Tuning a nanobody against an acylphosphatase

The target is an acylphosphatase from Actinomycetota: MAVRRRVLVSGRVQGVFFREACRRRAEGEGVAGAIRNLPDGRVEASFEGDPDAVRRLVVWCRSGPPSATVEELEEIEEDPIGETGFRVL

The starting binder is a nanobody of 122 residues: QVQLQESGGGLVQAGGSLRLSCAVSGSLSSFYLVGWYRQAPGKQREFVASIFSDGFTVYRDSVKGRFTISRDNAKNTVYLQMNSLKPEDTAVYYCNAAEKRGGRYFRLENYWGQGTQVTVSS

The two are predicted to dock like this:
Amino acid sequence: MAVRRRVLVSGRVQGVFFREACRRRAEGEGVAGAIRNLPDGRVEASFEGDPDAVRRLVVWCRSGPPSATVEELEEIEEDPIGETGFRVL
Amino acid sequence: QVQLQESGGGLVQAGGSLRLSCAVSGSLSSFYLVGWYRQAPGKQREFVASIFSDGFTVYRDSVKGRFTISRDNAKNTVYLQMNSLKPEDTAVYYCNAAEKRGGRYFRLENYWGQGTQVTVSS
């Protein structure tokens, strides 16, 4: 049964390849959703798919790519919406 | 105050094993997840493994199959069993505990230990 999780990532997280690294991992895990830079400097991502794969991606977001410094991560539990594919916005 | 104390580090030859312990003050069951990070000199801290309160585990790809994270709620302790150690595993290992703050919209408050040195010689 699919789950959906939204995350908001704070810290030095823009301009560090965060979105592209996340897309590669999400596609490799078959997880749908999207990721974008927010105007306030955070990164926002949604993940929908297998519960175990979604949890692995959320754990990855706590560290991000090597160039990132993640200071805080907020999570929102959401109901699945049937999203397919993973998009960088 | 939440306190985390790591132990079990040391010097071991490649191919050897070590077991790290992280003793948590208070109740281990109150944390959303507990895990291990490591930092080698001149490198950034990197994720190693974590265990959720329901027992679900996550591993860094390079340690999967060699390291096992586990928990003992009665002793308020999380363990990292490290087998088939390689020189690349040499680092200070830090315990991290994350407490859930909120409901469906939540954040994690992180607590860190002081670290324990693991050195793997070739």

The site has two parts. Helices of the target present R25, D52, R55, R56, V59 and R62, while its strands present R5 and an acidic stretch, E72 to E77, which continues into a loop at E78 and D79. Residues are numbered sequentially along each chain, without an antibody scheme. All structures and outcomes here are a model's predictions, and none comes from an experiment. Each step makes substitutions in the current lead, the best design so far.

We begin with the starting nanobody. What does F52L+R107N, in CDR2 and CDR3, do to it?

Prediction: The variant is far less likely to bind, by the model. Beforehand, F52 rests against target R55 and V59, and R107 forms a salt bridge with target E72 while lying against E74. The variant cannot be placed reliably, so we cannot tell whether the missing ring or the missing charge matters more. The starting design remains the current lead.

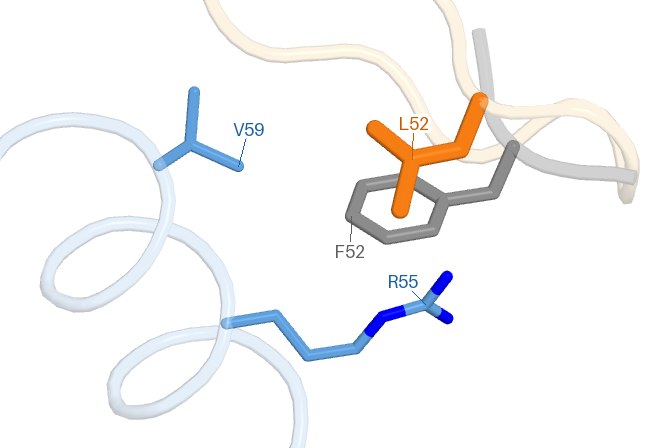
F52L beside target R55 and V59, with the old side chain in gray, the new one in orange and target residues in blue. In every panel, a dashed line is a polar contact in that particular model; the discussion ignores those that don't recur across predictions.

What happens with N96D, at the base of CDR3?

Prediction: Predicted binding is greatly reduced, and the substitution is dropped. N96 hydrogen-bonds to target R62. An aspartate might seem a natural partner for that arginine, yet no dependable binding pose emerges. Perhaps this position tolerates a neutral amide better than a charge, which is costly to shield from water.

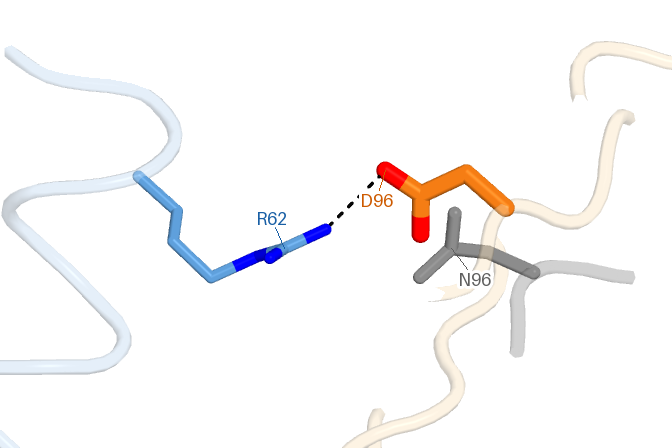
N96D shown with target R62.

How does the CDR3 pair F106N+N110Q fare?

Prediction: It is expected to hurt badly. In the current lead, F106 pairs its backbone with that of target E75 and lies over E75 and E77, while binder N110 hydrogen-bonds to target R62. The variant has no trustworthy pose to compare. Losing the aromatic surface or lengthening the amide could each be responsible, and neither substitution is kept.

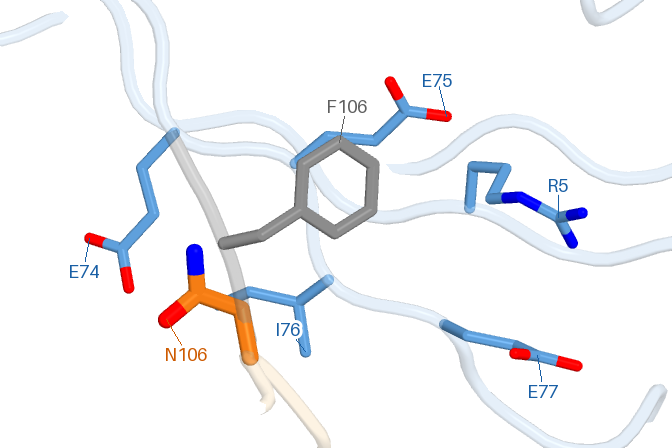
F106N with target R5 and E74 through E77.

And L108Y, also in CDR3?

Prediction: This design is more likely to bind, by the model, and becomes the current lead. Leucine only grazes target R62, L73 and E75. Tyrosine settles against the first two and hydrogen-bonds to the third, so its longer reach and hydroxyl plausibly suit this partly polar patch. Elsewhere, binder L33 gains contact with target R62, and binder F106 loses contact with target E77.

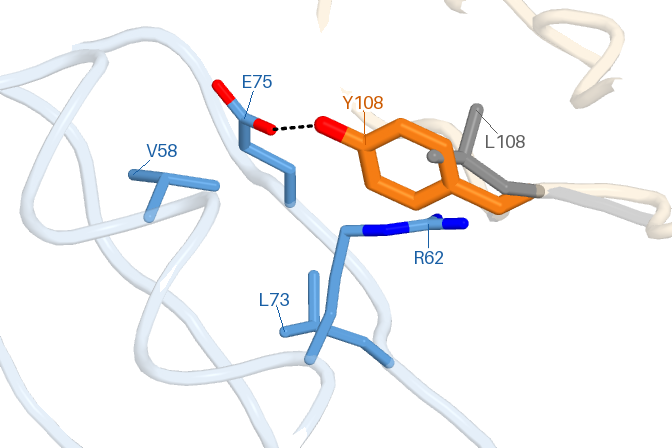
L108Y among target V58, R62, L73 and E75.

What does R107N do on its own?

Prediction: Predicted binding falls sharply, so arginine stays. In the current lead, R107 merely brushes target E72, L73 and E74, whereas asparagine sits against E74, so direct contacts do not explain the loss. A reasonable inference is that positive charge attracts this acidic strand even without a steady salt bridge.

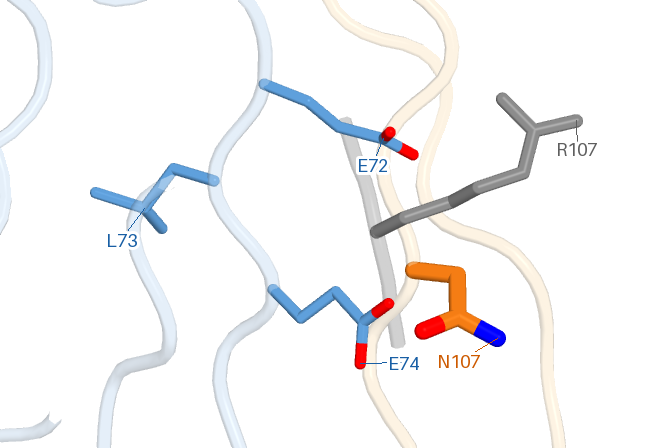
R107N next to target E72, L73 and E74.

Suppose we change CDR2 and CDR3 together, with F56L+Y105R. What follows?

Prediction: The pair is expected to help, and both substitutions join the current lead. L56 keeps phenylalanine's contacts with target D52 and R55 but gives up R56. R105 lies against target E74 and I76 as tyrosine does, and turns a hydrogen bond with E74 into a salt bridge. Further bridges link binder D61 to target R25 and binder R107 to target E74, and binder L33 reaches target V59. Better charge matching is a tempting explanation, though this step cannot divide the credit.

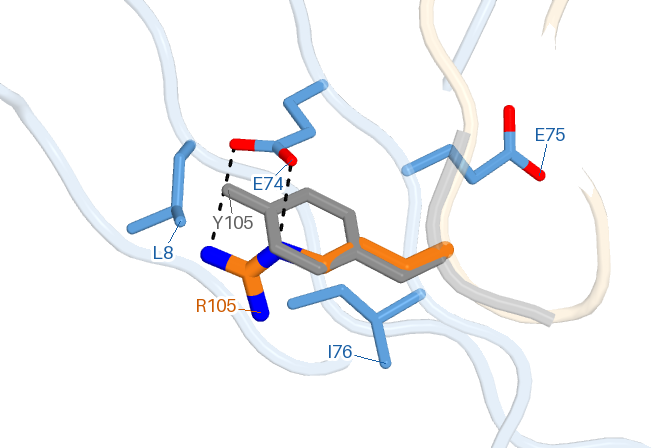
Y105R with target L8, E74, E75 and I76.

What would you expect from R104T+Y108N, both in CDR3?

Prediction: The model finds binding much less likely, and the pair is discarded. T104 keeps the backbone pairing with target E77 but loses arginine's packing and extra hydrogen bond there, along with the salt bridge to target D79. N108 scarcely reaches tyrosine's partners, target R62, L73 and E75. The bridge from binder R107 to target E74 also disappears. Both replacements are shorter, and either may contribute.

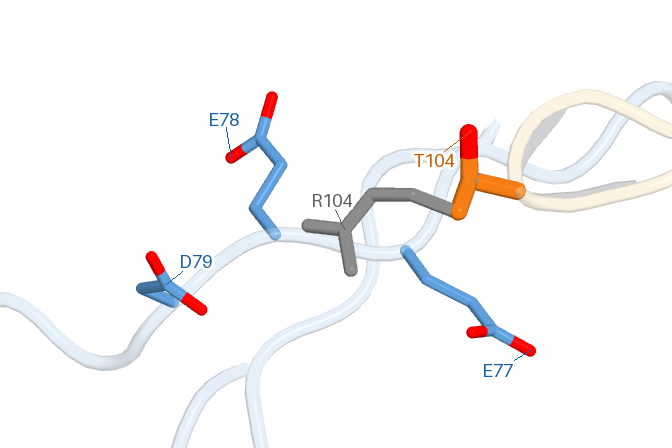
R104T alongside target E77, E78 and D79.

How about the CDR3 neighbours, F106Y+R107L?

Prediction: Predicted binding is reduced, and the current lead stands. Y106 keeps the backbone pairing and packing at target E75, adding a hydrogen bond to it and contact with target E77. L107 touches target E72 and E74 but cannot make arginine's salt bridge to E74. The lost charge may outweigh the added contacts, which would agree with R107N.

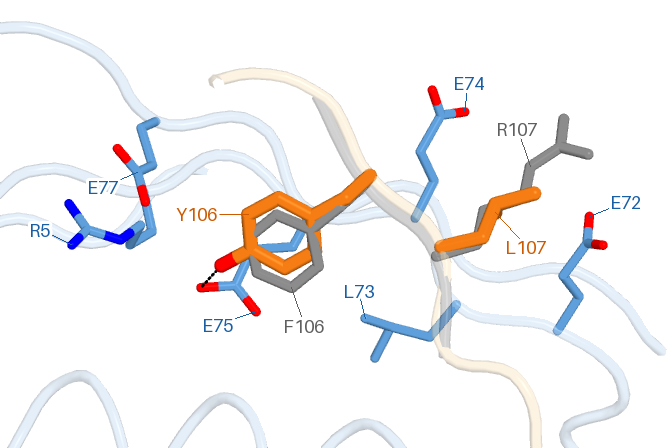
F106Y+R107L with target R5, E72 through E75, and E77.

Does E109Y, further along CDR3, shift the balance?

Prediction: Predicted binding is essentially unchanged, so E109 is retained. Neither glutamate nor tyrosine holds a lasting contact with the target, which probably explains why such different side chains fare alike.

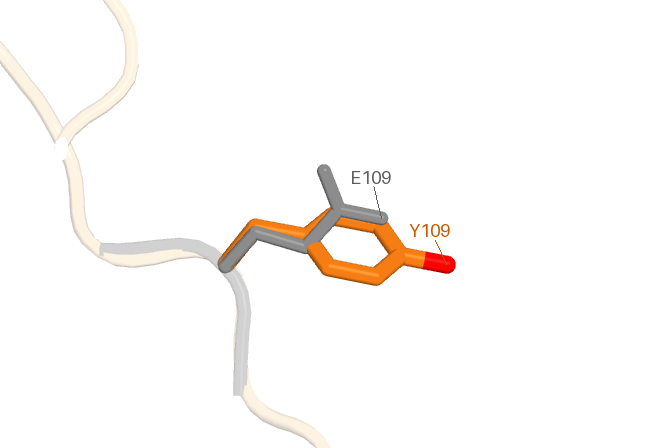
E109Y, with no target residue near enough to draw.

What comes of R105Y+F106Y?

Prediction: The combination is expected to hurt and is set aside. Y105 still lies against target E74 and I76, but a hydrogen bond replaces the salt bridge to E74. Y106 again adds a hydrogen bond to target E75 and contact with E77. Both steps containing F106Y also remove an arginine, so lost charge could explain them, but so could a cost of Y106 itself.

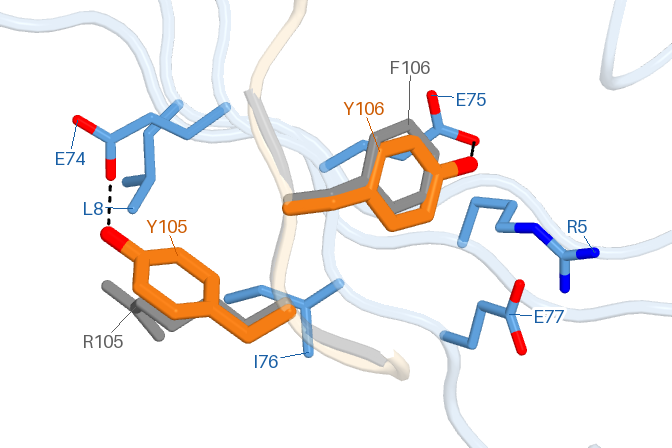
R105Y+F106Y with target R5, L8 and E74 through E77.

Turning to CDR1 and CDR2, where does L33T+L56W take us?

Prediction: By the model, binding becomes far less likely, and both leucines stay. L33 rests on target V59 and R62, and L56 on target D52 and R55. The variant finds no convincing pose. Threonine offers less nonpolar surface and tryptophan may crowd the helix, but these remain guesses.

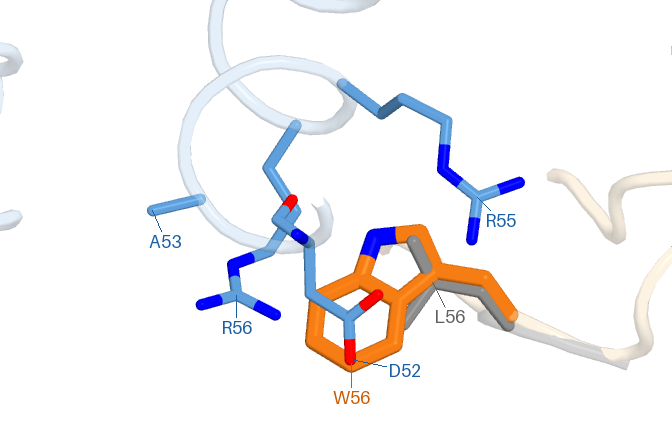
L56W laid onto the earlier design's pose, with target D52, A53, R55 and R56.

What about S53N+Y108L, which alters CDR2 and restores the original leucine in CDR3?

Prediction: Predicted binding is improved, and this becomes the current lead. Position 53 has no stable target contact before or after. L108 keeps contact with target R62 but loses tyrosine's hold on L73 and E75. Binder Y32 gains a hydrogen bond to target R5. However, binder L33 loses its packing on target V59 and R62, binder N96 loses its bond to R62, and binder D54 comes close to the like charge of target D52. These contacts do not readily explain the gain, and neither substitution can claim it alone.

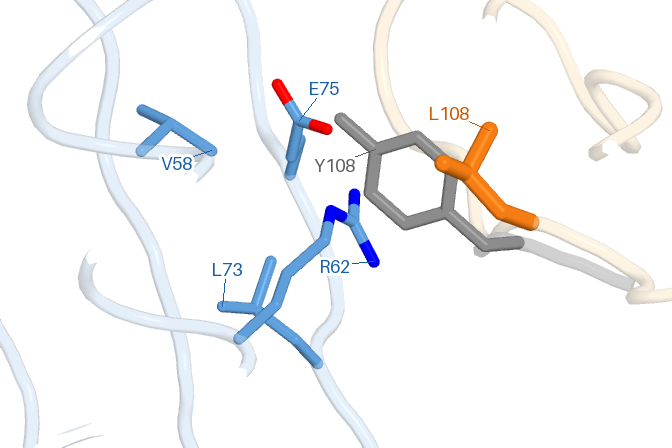
Y108L among target V58, R62, L73 and E75.

How does E109Y behave in this new background?

Prediction: The model sees about the same chance of binding, and the current lead is kept. Position 109 still makes no persistent contact. A hydrogen bond appears between binder Q44 and target T69, without evident benefit.

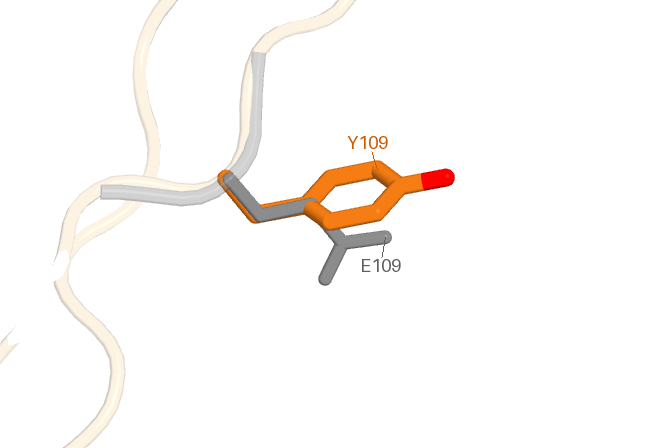
E109Y, with no target residue within drawing range.

What is the effect of S50H+L108F, in CDR2 and CDR3?

Prediction: The pair is expected to hurt severely and is not adopted. S50 skims target V59, L108 leans on target R62, and the variant cannot be positioned with confidence. Since the similarly sized tyrosine fits at 108 in an earlier lead, crowding by histidine is a plausible suspect, though it is not tested alone.

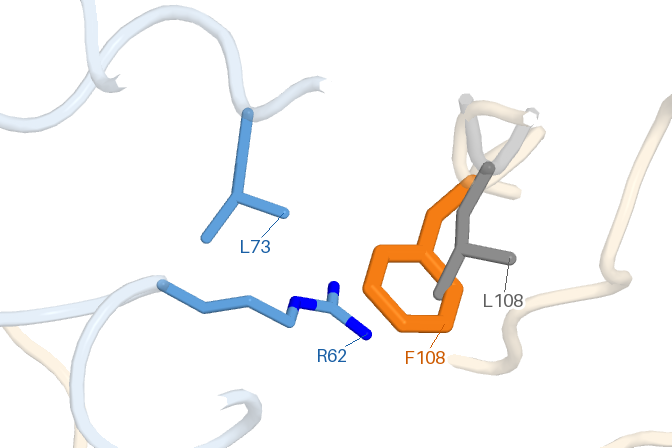
L108F near target R62 and L73.

And if CDR1 receives L33F?

Prediction: Binding is less likely, by the model, so leucine remains. L33 now only just meets target V59, and the larger phenylalanine makes no consistent target contact. So small a difference explains little, although the ring may fit less well within the nanobody itself.

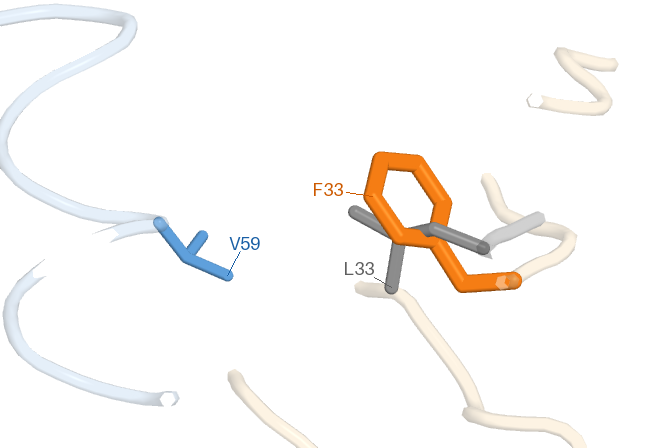
L33F shown with target V59.

What should we expect from L56Q+T57E in CDR2?

Prediction: Predicted binding drops, and neither substitution is carried forward. Q56 keeps leucine's contacts and adds hydrogen bonds to target R55 and the backbone of target D52. T57 lightly touches target R56, but E57 finds no steady partner. The bond from binder Y32 to target R5 goes, as does the close approach of binder D54 to target D52. The new polar groups may not repay the cost of leaving water.

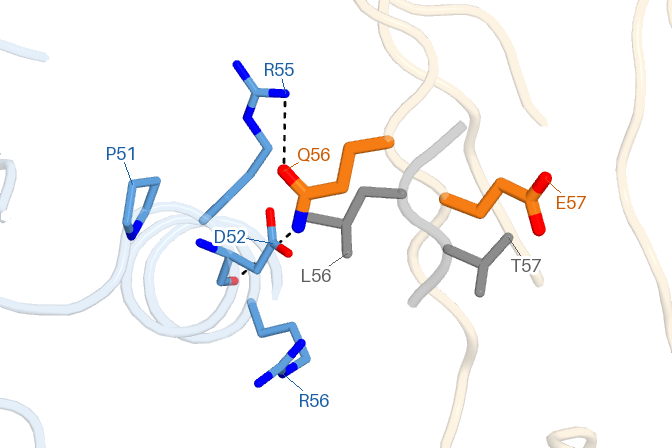
L56Q+T57E with target P51, D52, R55 and R56.

How does Y32N+V58D, in CDR1 and CDR2, turn out?

Prediction: It is expected to hurt greatly, leaving the current lead in place. N32 loses tyrosine's hydrogen bond to target R5. Binder V58 contacts target R56 and V59, whereas aspartate keeps only R56 and forms no salt bridge. Binder D61 loses its bridge to target R25, though binder N110 gains a hydrogen bond to target R62. A charge probably suits the neighbourhood of target V59 poorly, but either substitution could be at fault.

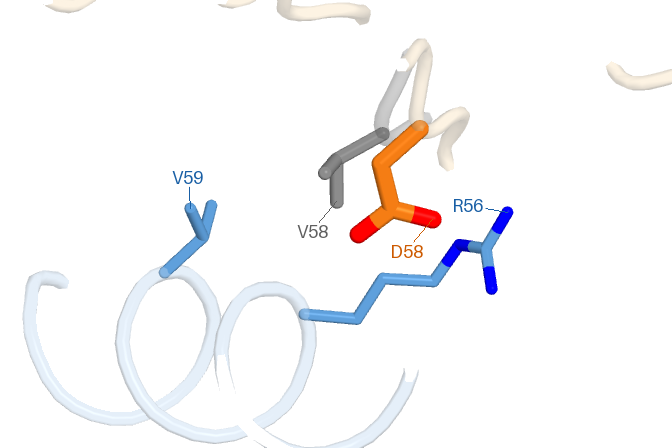
V58D beside target R56 and V59.

The best design overall carries S53N+F56L+Y105R, with leucine back at 108, and by the model it is far more likely to bind than the start. Its interface is predicted with confidence, and its sequence is: QVQLQESGGGLVQAGGSLRLSCAVSGSLSSFYLVGWYRQAPGKQREFVASIFNDGLTVYRDSVKGRFTISRDNAKNTVYLQMNSLKPEDTAVYYCNAAEKRGGRRFRLENYWGQGTQVTVSS

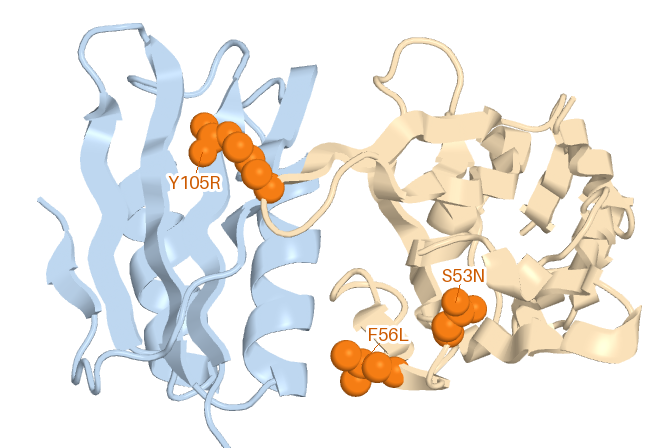
The whole final complex, with the target in pale blue, the binder in pale orange and side chains that differ from the start as orange spheres.

So what does this target want from a binder? Along its acidic strand, the predictions favor a positively charged CDR3. Binder R104 and F106 pair their backbones with target E77 and E75, and binder K100, R104, R105 and R107 form salt bridges with target E77, D79, E74 and E72, respectively. The evidence for arginine is cleanest at 107, where a lone substitution is very costly. Support for R104, R105 and the aromatic F106 comes from paired changes.

Against the helices, the predictions favor nonpolar side chains. Binder F47, F52, L56 and V58 cover the patch around target R55 and V59, flanked by salt bridges from binder D54 to target R55 and binder D61 to target R25. Leucine or tyrosine at 108 can rest on target R62, and binder Y32 offers a hydrogen bond to target R5.

The predictions argue against removing the interface arginines of CDR3, putting aspartate at 96 or placing phenylalanine at 33. With less certainty, they also disfavor histidine at 50, tryptophan or glutamine at 56, and an acid at 58. Tyrosine at 109 makes little difference, and an extra hydrogen bond is no guarantee of better predicted binding.